# Substitutions in a minibinder against a Thermoproteaceae histidine kinase

The target was a histidine kinase from Thermoproteaceae.

Target sequence: MRIKELIKDGVISCKTTDPITCAVAKMYMNNVGSVLITDENEKPAGIFTERDLVRVVAEGINLDTPLVKVMSRKLITANASESIVSAAMKMIENNIRHLPVVEENRAIGMISIRDLVRALMTQELAYP

Starting binder sequence: SENEEVAPGVTKADHARFIAGLSLIAPEFIPAELLKRAGLIFFESEENRRAPFRVKRAVKEVDSDEEMEEVMRRFAADNAEAIQEAFRRAQ

Every structure was predicted, and every binding outcome was computed from those structures rather than measured.

## Helices 1 and 3

Trial 1 made the binder substitution A20Y: a worse binder, by prediction. In helix 1, A20 had only grazed the target's I92, I113, V117 and L120, and with tyrosine the binder had no reliable placement. These hydrophobic neighbours might have welcomed more nonpolar surface, but a rigid ring with a polar tip may have fitted poorly among them. The starting design remained the running best.

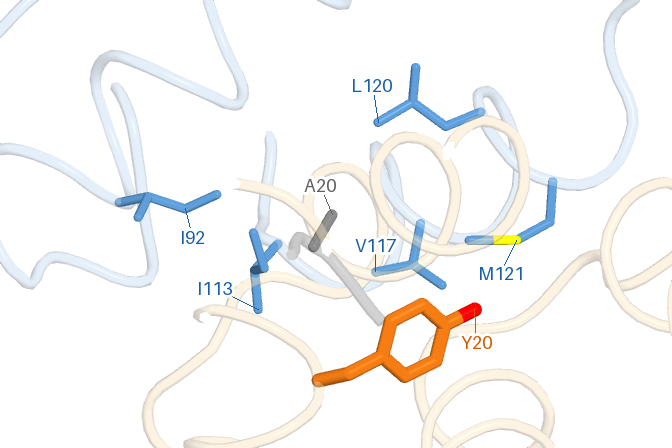
A20Y, laid onto the earlier pose near target I92, I113, V117 and L120, with the old side chain gray, the new one orange and target residues blue. Throughout, dashed lines are the polar contacts of just the one model drawn; the text goes by what most predictions agree on, which may be fewer bonds.

Trial 2 introduced K56L, and the result was an improvement in predicted binding. In helix 3, K56 had formed a salt bridge with the target's E124. Leucine gave that up and lay against target M121 and L125, while binder F29 gained a contact with target N95. Covering nonpolar side chains plausibly repaid the loss of a charge pair that had to compete with water. K56L was carried forward.

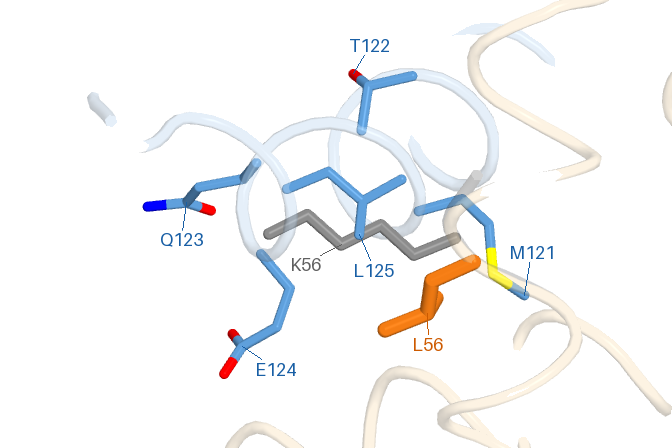
K56L beside target M121, E124 and L125.

In trial 3, scoring of R17L, R57I, S64Q and E69Y placed the variant far below the running best in predicted binding. Binder R17 had rested on target L120 and M121 and hydrogen-bonded to the L120 backbone, while binder E69 had paired with target R114. The other two positions had no steady contact. The new side chains could preserve neither that hydrogen bond nor the salt bridge, but the lack of a dependable pose could not be traced to one substitution.

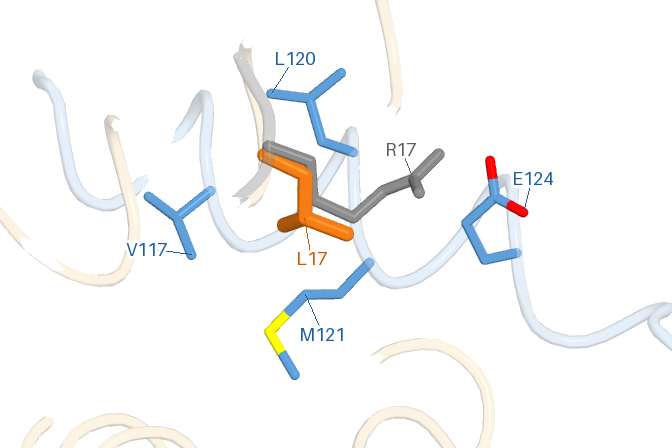
R17L near target V117, L120, M121 and E124.

Trial 4 made A20L alone: a far worse binder in the prediction, with no well-defined complex. Alanine had sat lightly against the target's A88, I92, V117 and L120. Leucine suited these neighbours chemically, so the difficulty may have been a shortage of room in this particular version of the binder.

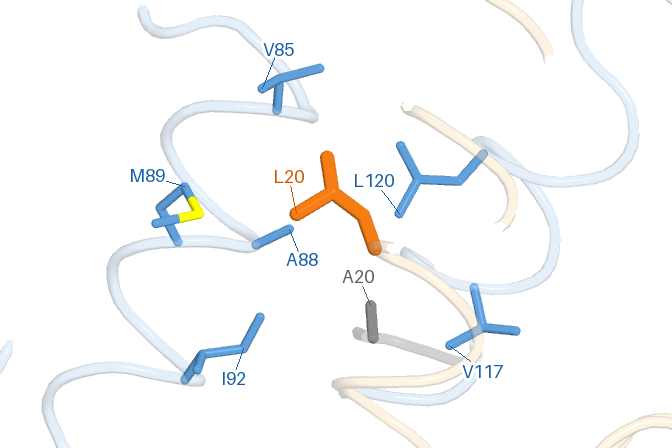
A20L among target A88, I92, V117 and L120.

## Helix 4 together with helices 1 and 3

Introducing R17L, L24F, F53L and D65L in trial 5 brought a steep decline in predicted binding and left the pose uncertain. Besides altering R17, the set enlarged L24, which had lain against target R114 and V117, and removed the charge of D65, which had bridged to target R114 and R118. F53 had no steady partner. Leucine seemed a poor replacement for an acid between two arginines, although its effect was not isolated.

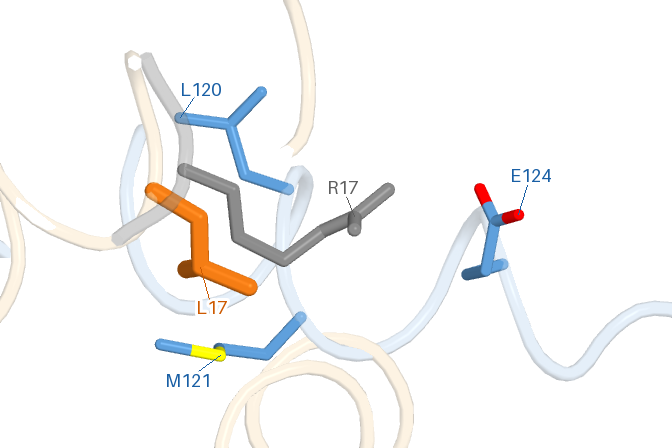
R17L, overlaid on the earlier pose, with target L120, M121 and E124.

Trial 6 combined A13S, A20L, V59F and M72F, and its computed binding fell far below that of the running best. Binder A13 and A20 had made only light contacts, whereas V59 and M72 had both met target M121. Two phenylalanines might have crowded that methionine, but A20L had already unsettled the complex by itself, so little could be learned about its companions.

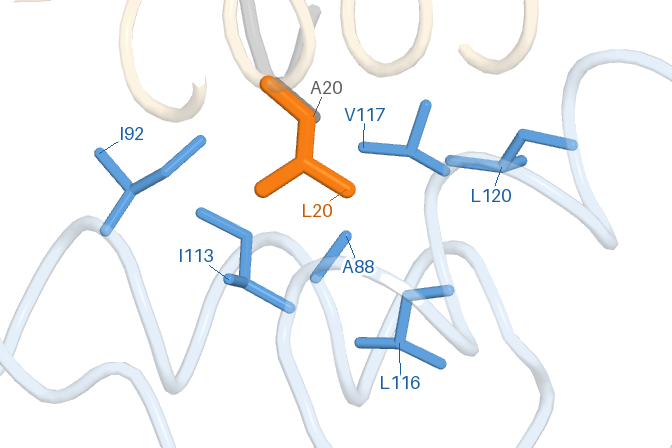
A20L facing target A88, I92, I113, L116, V117 and L120.

## Around the target's C-terminal stretch

Trial 7 made L56V: a far worse predicted binder, which could not be placed with confidence. L56 had reached the target's M121 and L125. Valine is also hydrophobic, but it is shorter and branches next to the backbone, which makes it less favorable in a helix. Either reach or helix stability could have accounted for the loss.

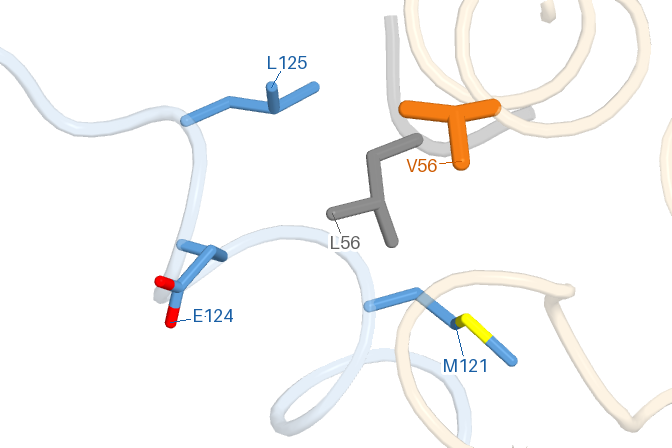
L56V, laid onto the earlier pose, beside target M121, E124 and L125.

Trial 8 introduced R17K, and what followed was a large drop in predicted binding, with no trustworthy pose. Lysine kept the positive charge but lacked arginine's flat guanidinium group and its spread of hydrogen-bond donors. Charge alone was apparently insufficient in this design, where R17 had bonded to the backbone of target L120 and leaned on target M121.

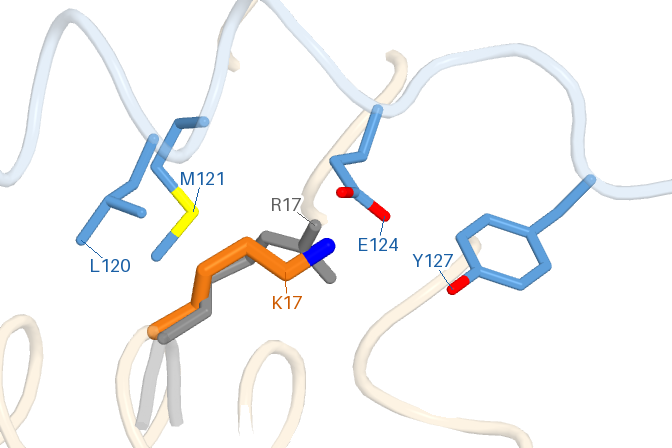
R17K near target L120, M121, E124 and Y127.

Scoring of F53A in trial 9 put its predicted binding far below that of the running best. F53, in helix 3, had made no consistent contact with the target, so the contacts did not explain why the complex became uncertain. The ring may have supported the binder's own fold.

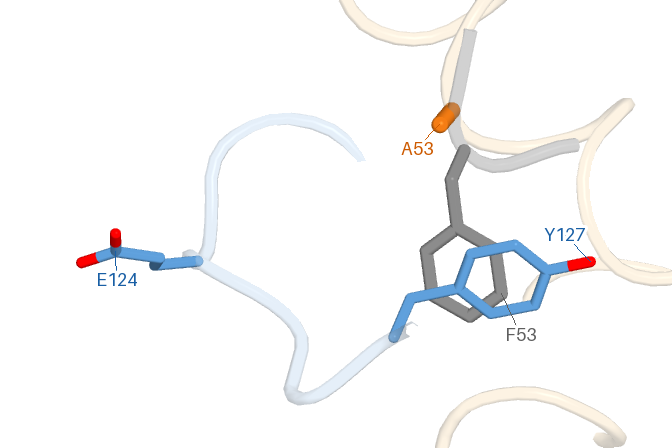
F53A with target E124 and Y127.

## Helix 2 and the charged contacts

Trial 10 made R17E, A32V, D65F and E69W: a far worse binder as modelled, with no settled pose. In helix 2, A32 had fitted against target I92. The other substitutions reversed the charge at position 17 and replaced both acids facing target R114 with aromatic rings. Lost salt bridges were a plausible cause, but only one of several.

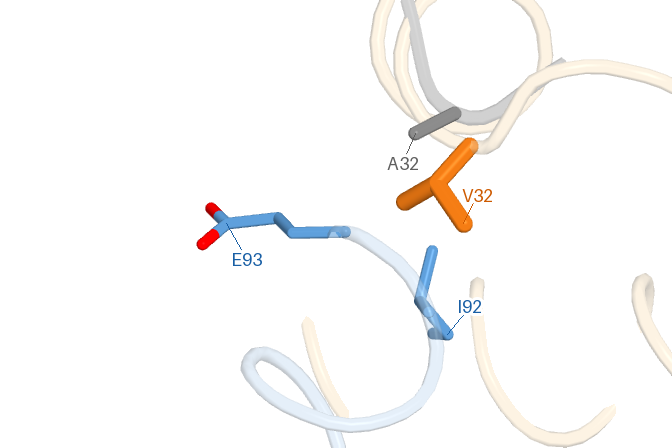
A32V, overlaid on the earlier pose, beside target I92 and E93.

With A13S, R17K, K36E and M68L introduced in trial 11, predicted binding declined sharply. Binder K36 had touched target M89 and paired with target E93, so glutamate would have set like charges together. Binder M68 had lain along target V117 and R118, and A13 had brushed target V85. Because R17K alone had sufficed to lose a reliable pose, the other three could not be judged.

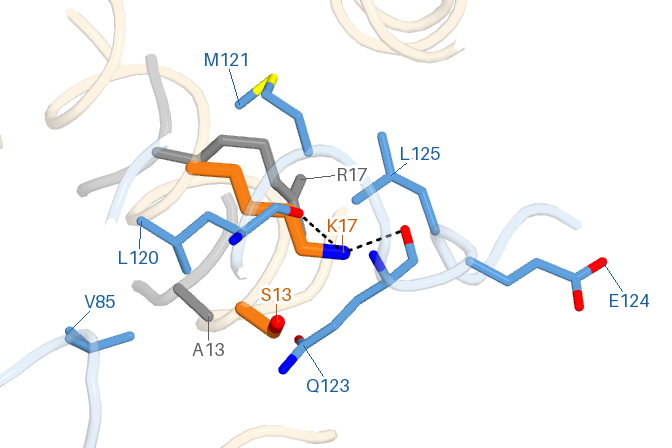
R17K and A13S near target V85, L120, M121 and E124.

In trial 12, R17A, G21V, F29Y and E69A scored far below the running best for predicted binding, and no clear placement emerged. The alanines removed the groups that had bonded to target L120 and R114. Valine added bulk where G21 had skimmed target V117 and M121, and tyrosine added a hydroxyl to the ring beside target N95. Lost bonds and crowding could both have contributed.

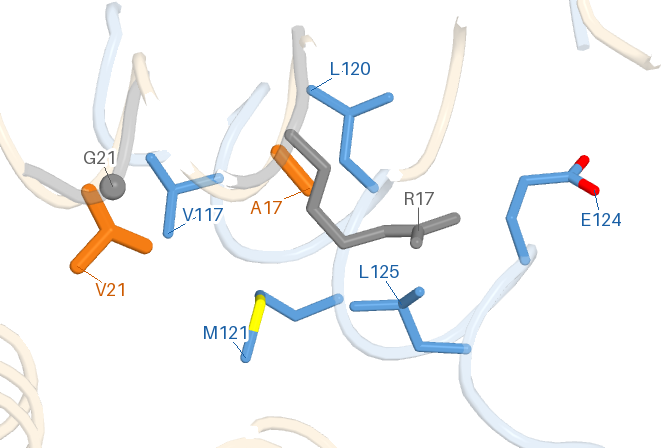
R17A and G21V beside target V117, L120 and M121.

## Helix 1, its following loop and helix 3

Trial 13 made R17K, A20W, R57V and K60N: a far worse binder by computation, again without a dependable pose. Binder R57 had no steady partner, and K60 had scarcely reached target T122. Suspicion therefore fell on R17K, already unfavorable alone, and on the large tryptophan facing target A88, I92, V117 and L120, though the trial did not separate them.

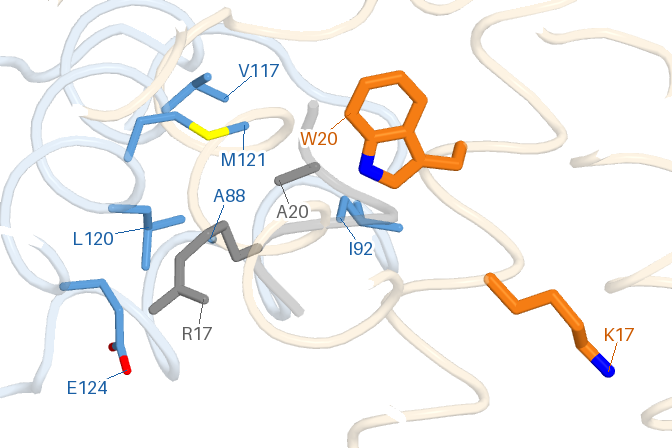
R17K and A20W, laid onto the earlier pose, with target A88, I92, V117, L120 and M121.

Introducing F29P in trial 14 gave an improvement in predicted binding. F29, in the loop between helices 1 and 2, had rested against target N95, which proline only brushed. Binder R17 also lost its hydrogen bond to the backbone of target L120, so the contacts did not explain the gain. Proline restricts backbone rotation and may have steadied a useful loop shape. F29P joined K56L in the running best.

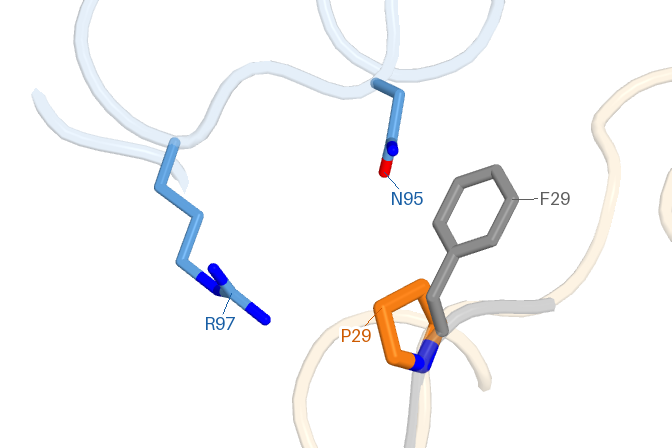
F29P beside target N95 and R97.

Scoring of R17G, A20L, L56K and K60R in trial 15 placed the variant above the running best in predicted binding. Where alanine had made glancing contacts, L20 nestled among target A88, I92, I113, L116 and V117. R60 kept lysine's contact with target T122 and added hydrogen bonds to the backbones of target T122 and Q123. G17 retained little of arginine's contact with target L120 and M121, while the restored K56 still lay against M121.

Elsewhere, binder A16 moved from target M89 to V85, and binder K36 also left M89. Binder E2 switched its hydrogen bond from target S83 to the backbone of target M1, and the backbone of binder L24 gained one to target R97.

A20L had fared badly in trials 4 and 6, so its effect appeared to depend on the surrounding sequence. Removing the bulky R17, with P29 already present, may have let helix 1 settle so that leucine fitted. No single substitution could be credited, and all four were carried forward.

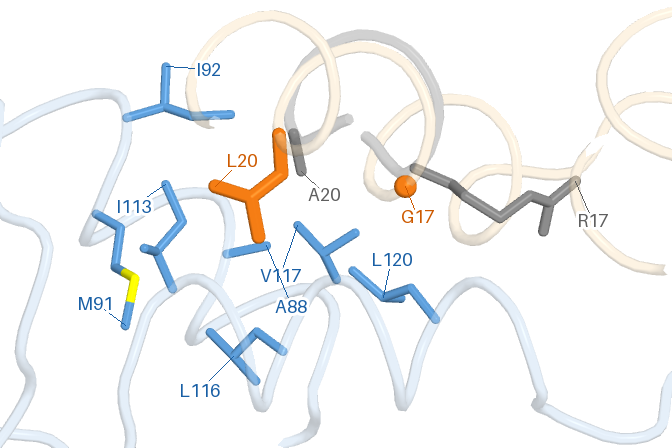
A20L and R17G with target A88, I92, I113, L116, V117 and L120.

## The binder's N-terminus and the hydrophobic patch

Trial 16 made E2D, L20I, A26S and F53L: a far worse predicted binder. I20 kept most of leucine's partners but no longer reached target L116. Binder L24 lost target I113 and V117, and the backbone of binder S64 lost its hydrogen bond to target R118. S26 gave up a faint contact with target R97, L53 still met target Y127, and D2 bonded to target S83. Isoleucine's earlier branch may have disturbed the seating of helix 1, but it was not tested alone.

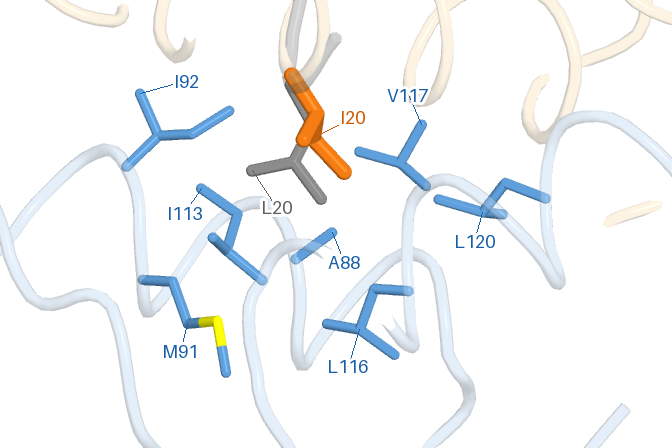
L20I among target A88, I92, I113, L116 and V117.

Trial 17 introduced E2D by itself, with no appreciable shift in predicted binding. The shorter acid stayed against target V85 and exchanged a hydrogen bond to the backbone of target M1 for one to target S83. This apparently even trade suggested that the loss in trial 16 involved the other substitutions. The running best kept E2.

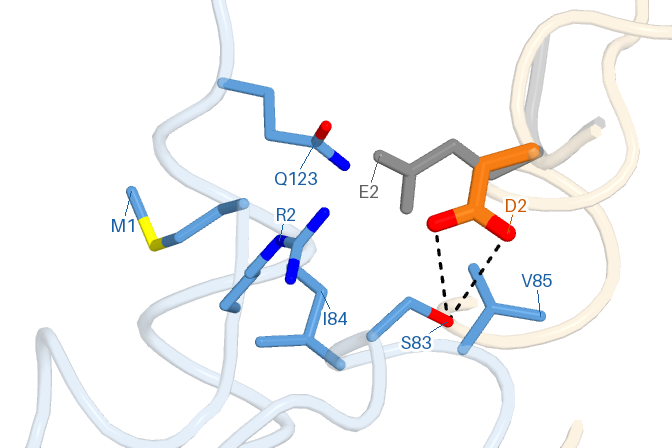
Binder substitution E2D near target M1, S83 and V85.

## Helix 4 and the target's arginines

In trial 18, scoring of M68D put it far below the running best in predicted binding. Methionine had stretched across target R114, V117 and R118. Aspartate formed a salt bridge with R118 but lost the other two, and the pose shifted, separating binder A16, V59 and R60 from target V85, M121 and T122, respectively. The site seemed to need nonpolar packing against the valine and the arginine stems more than another charge pair.

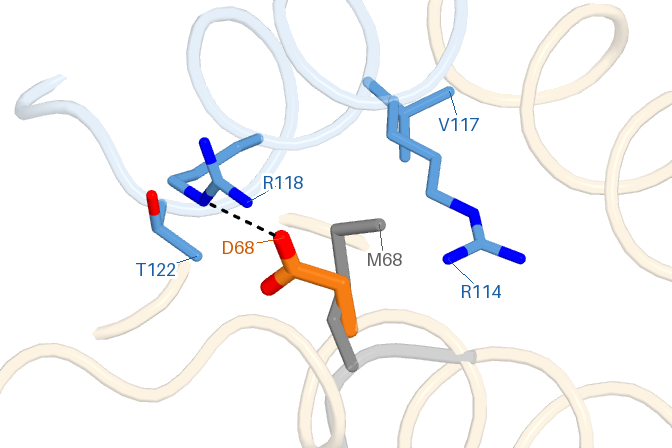
M68D beside target R114, V117, R118 and T122.

## The whole interface

The best design overall came from trial 15. It differed from the start by R17G, A20L, F29P and K60R, had a confidently modelled interface and was predicted to bind far better.

Final binder sequence: SENEEVAPGVTKADHAGFILGLSLIAPEPIPAELLKRAGLIFFESEENRRAPFRVKRAVREVDSDEEMEEVMRRFAADNAEAIQEAFRRAQ

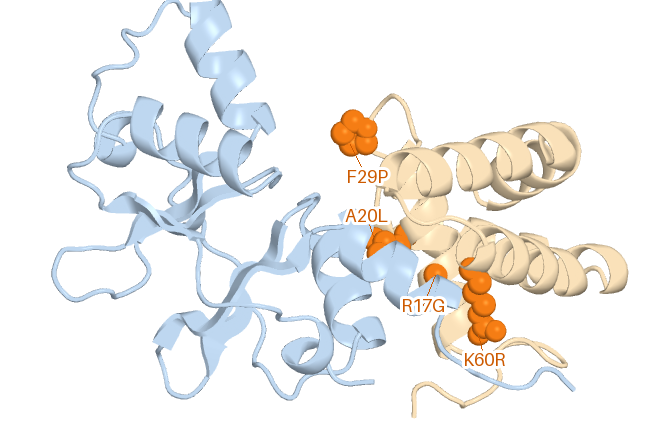
The final complex, with the target pale blue, the binder pale orange and side chains that differ from the start as orange spheres.

The predictions favored a binder that covered the target's hydrophobic patch around I92, I113, L116 and V117, using I19, L20 and L24 from helix 1. Leucine at position 20 was favored only in the company of G17, P29, K56 and R60. Binder V55, K56, V59 and M72 gathered around target M121, and position 68 was best served by a long nonpolar side chain.

Around this core, the favored design placed acids at 65 and 69 opposite target R118 and R114, lysine at 36 opposite target E93, arginine at 60 within reach of the target backbone, and proline in the loop at 29. The predictions argued against aromatic rings at 20, alanine at 53, valine at 56, aspartate at 68 and lysine in place of R17, each in the sequence where it was tried.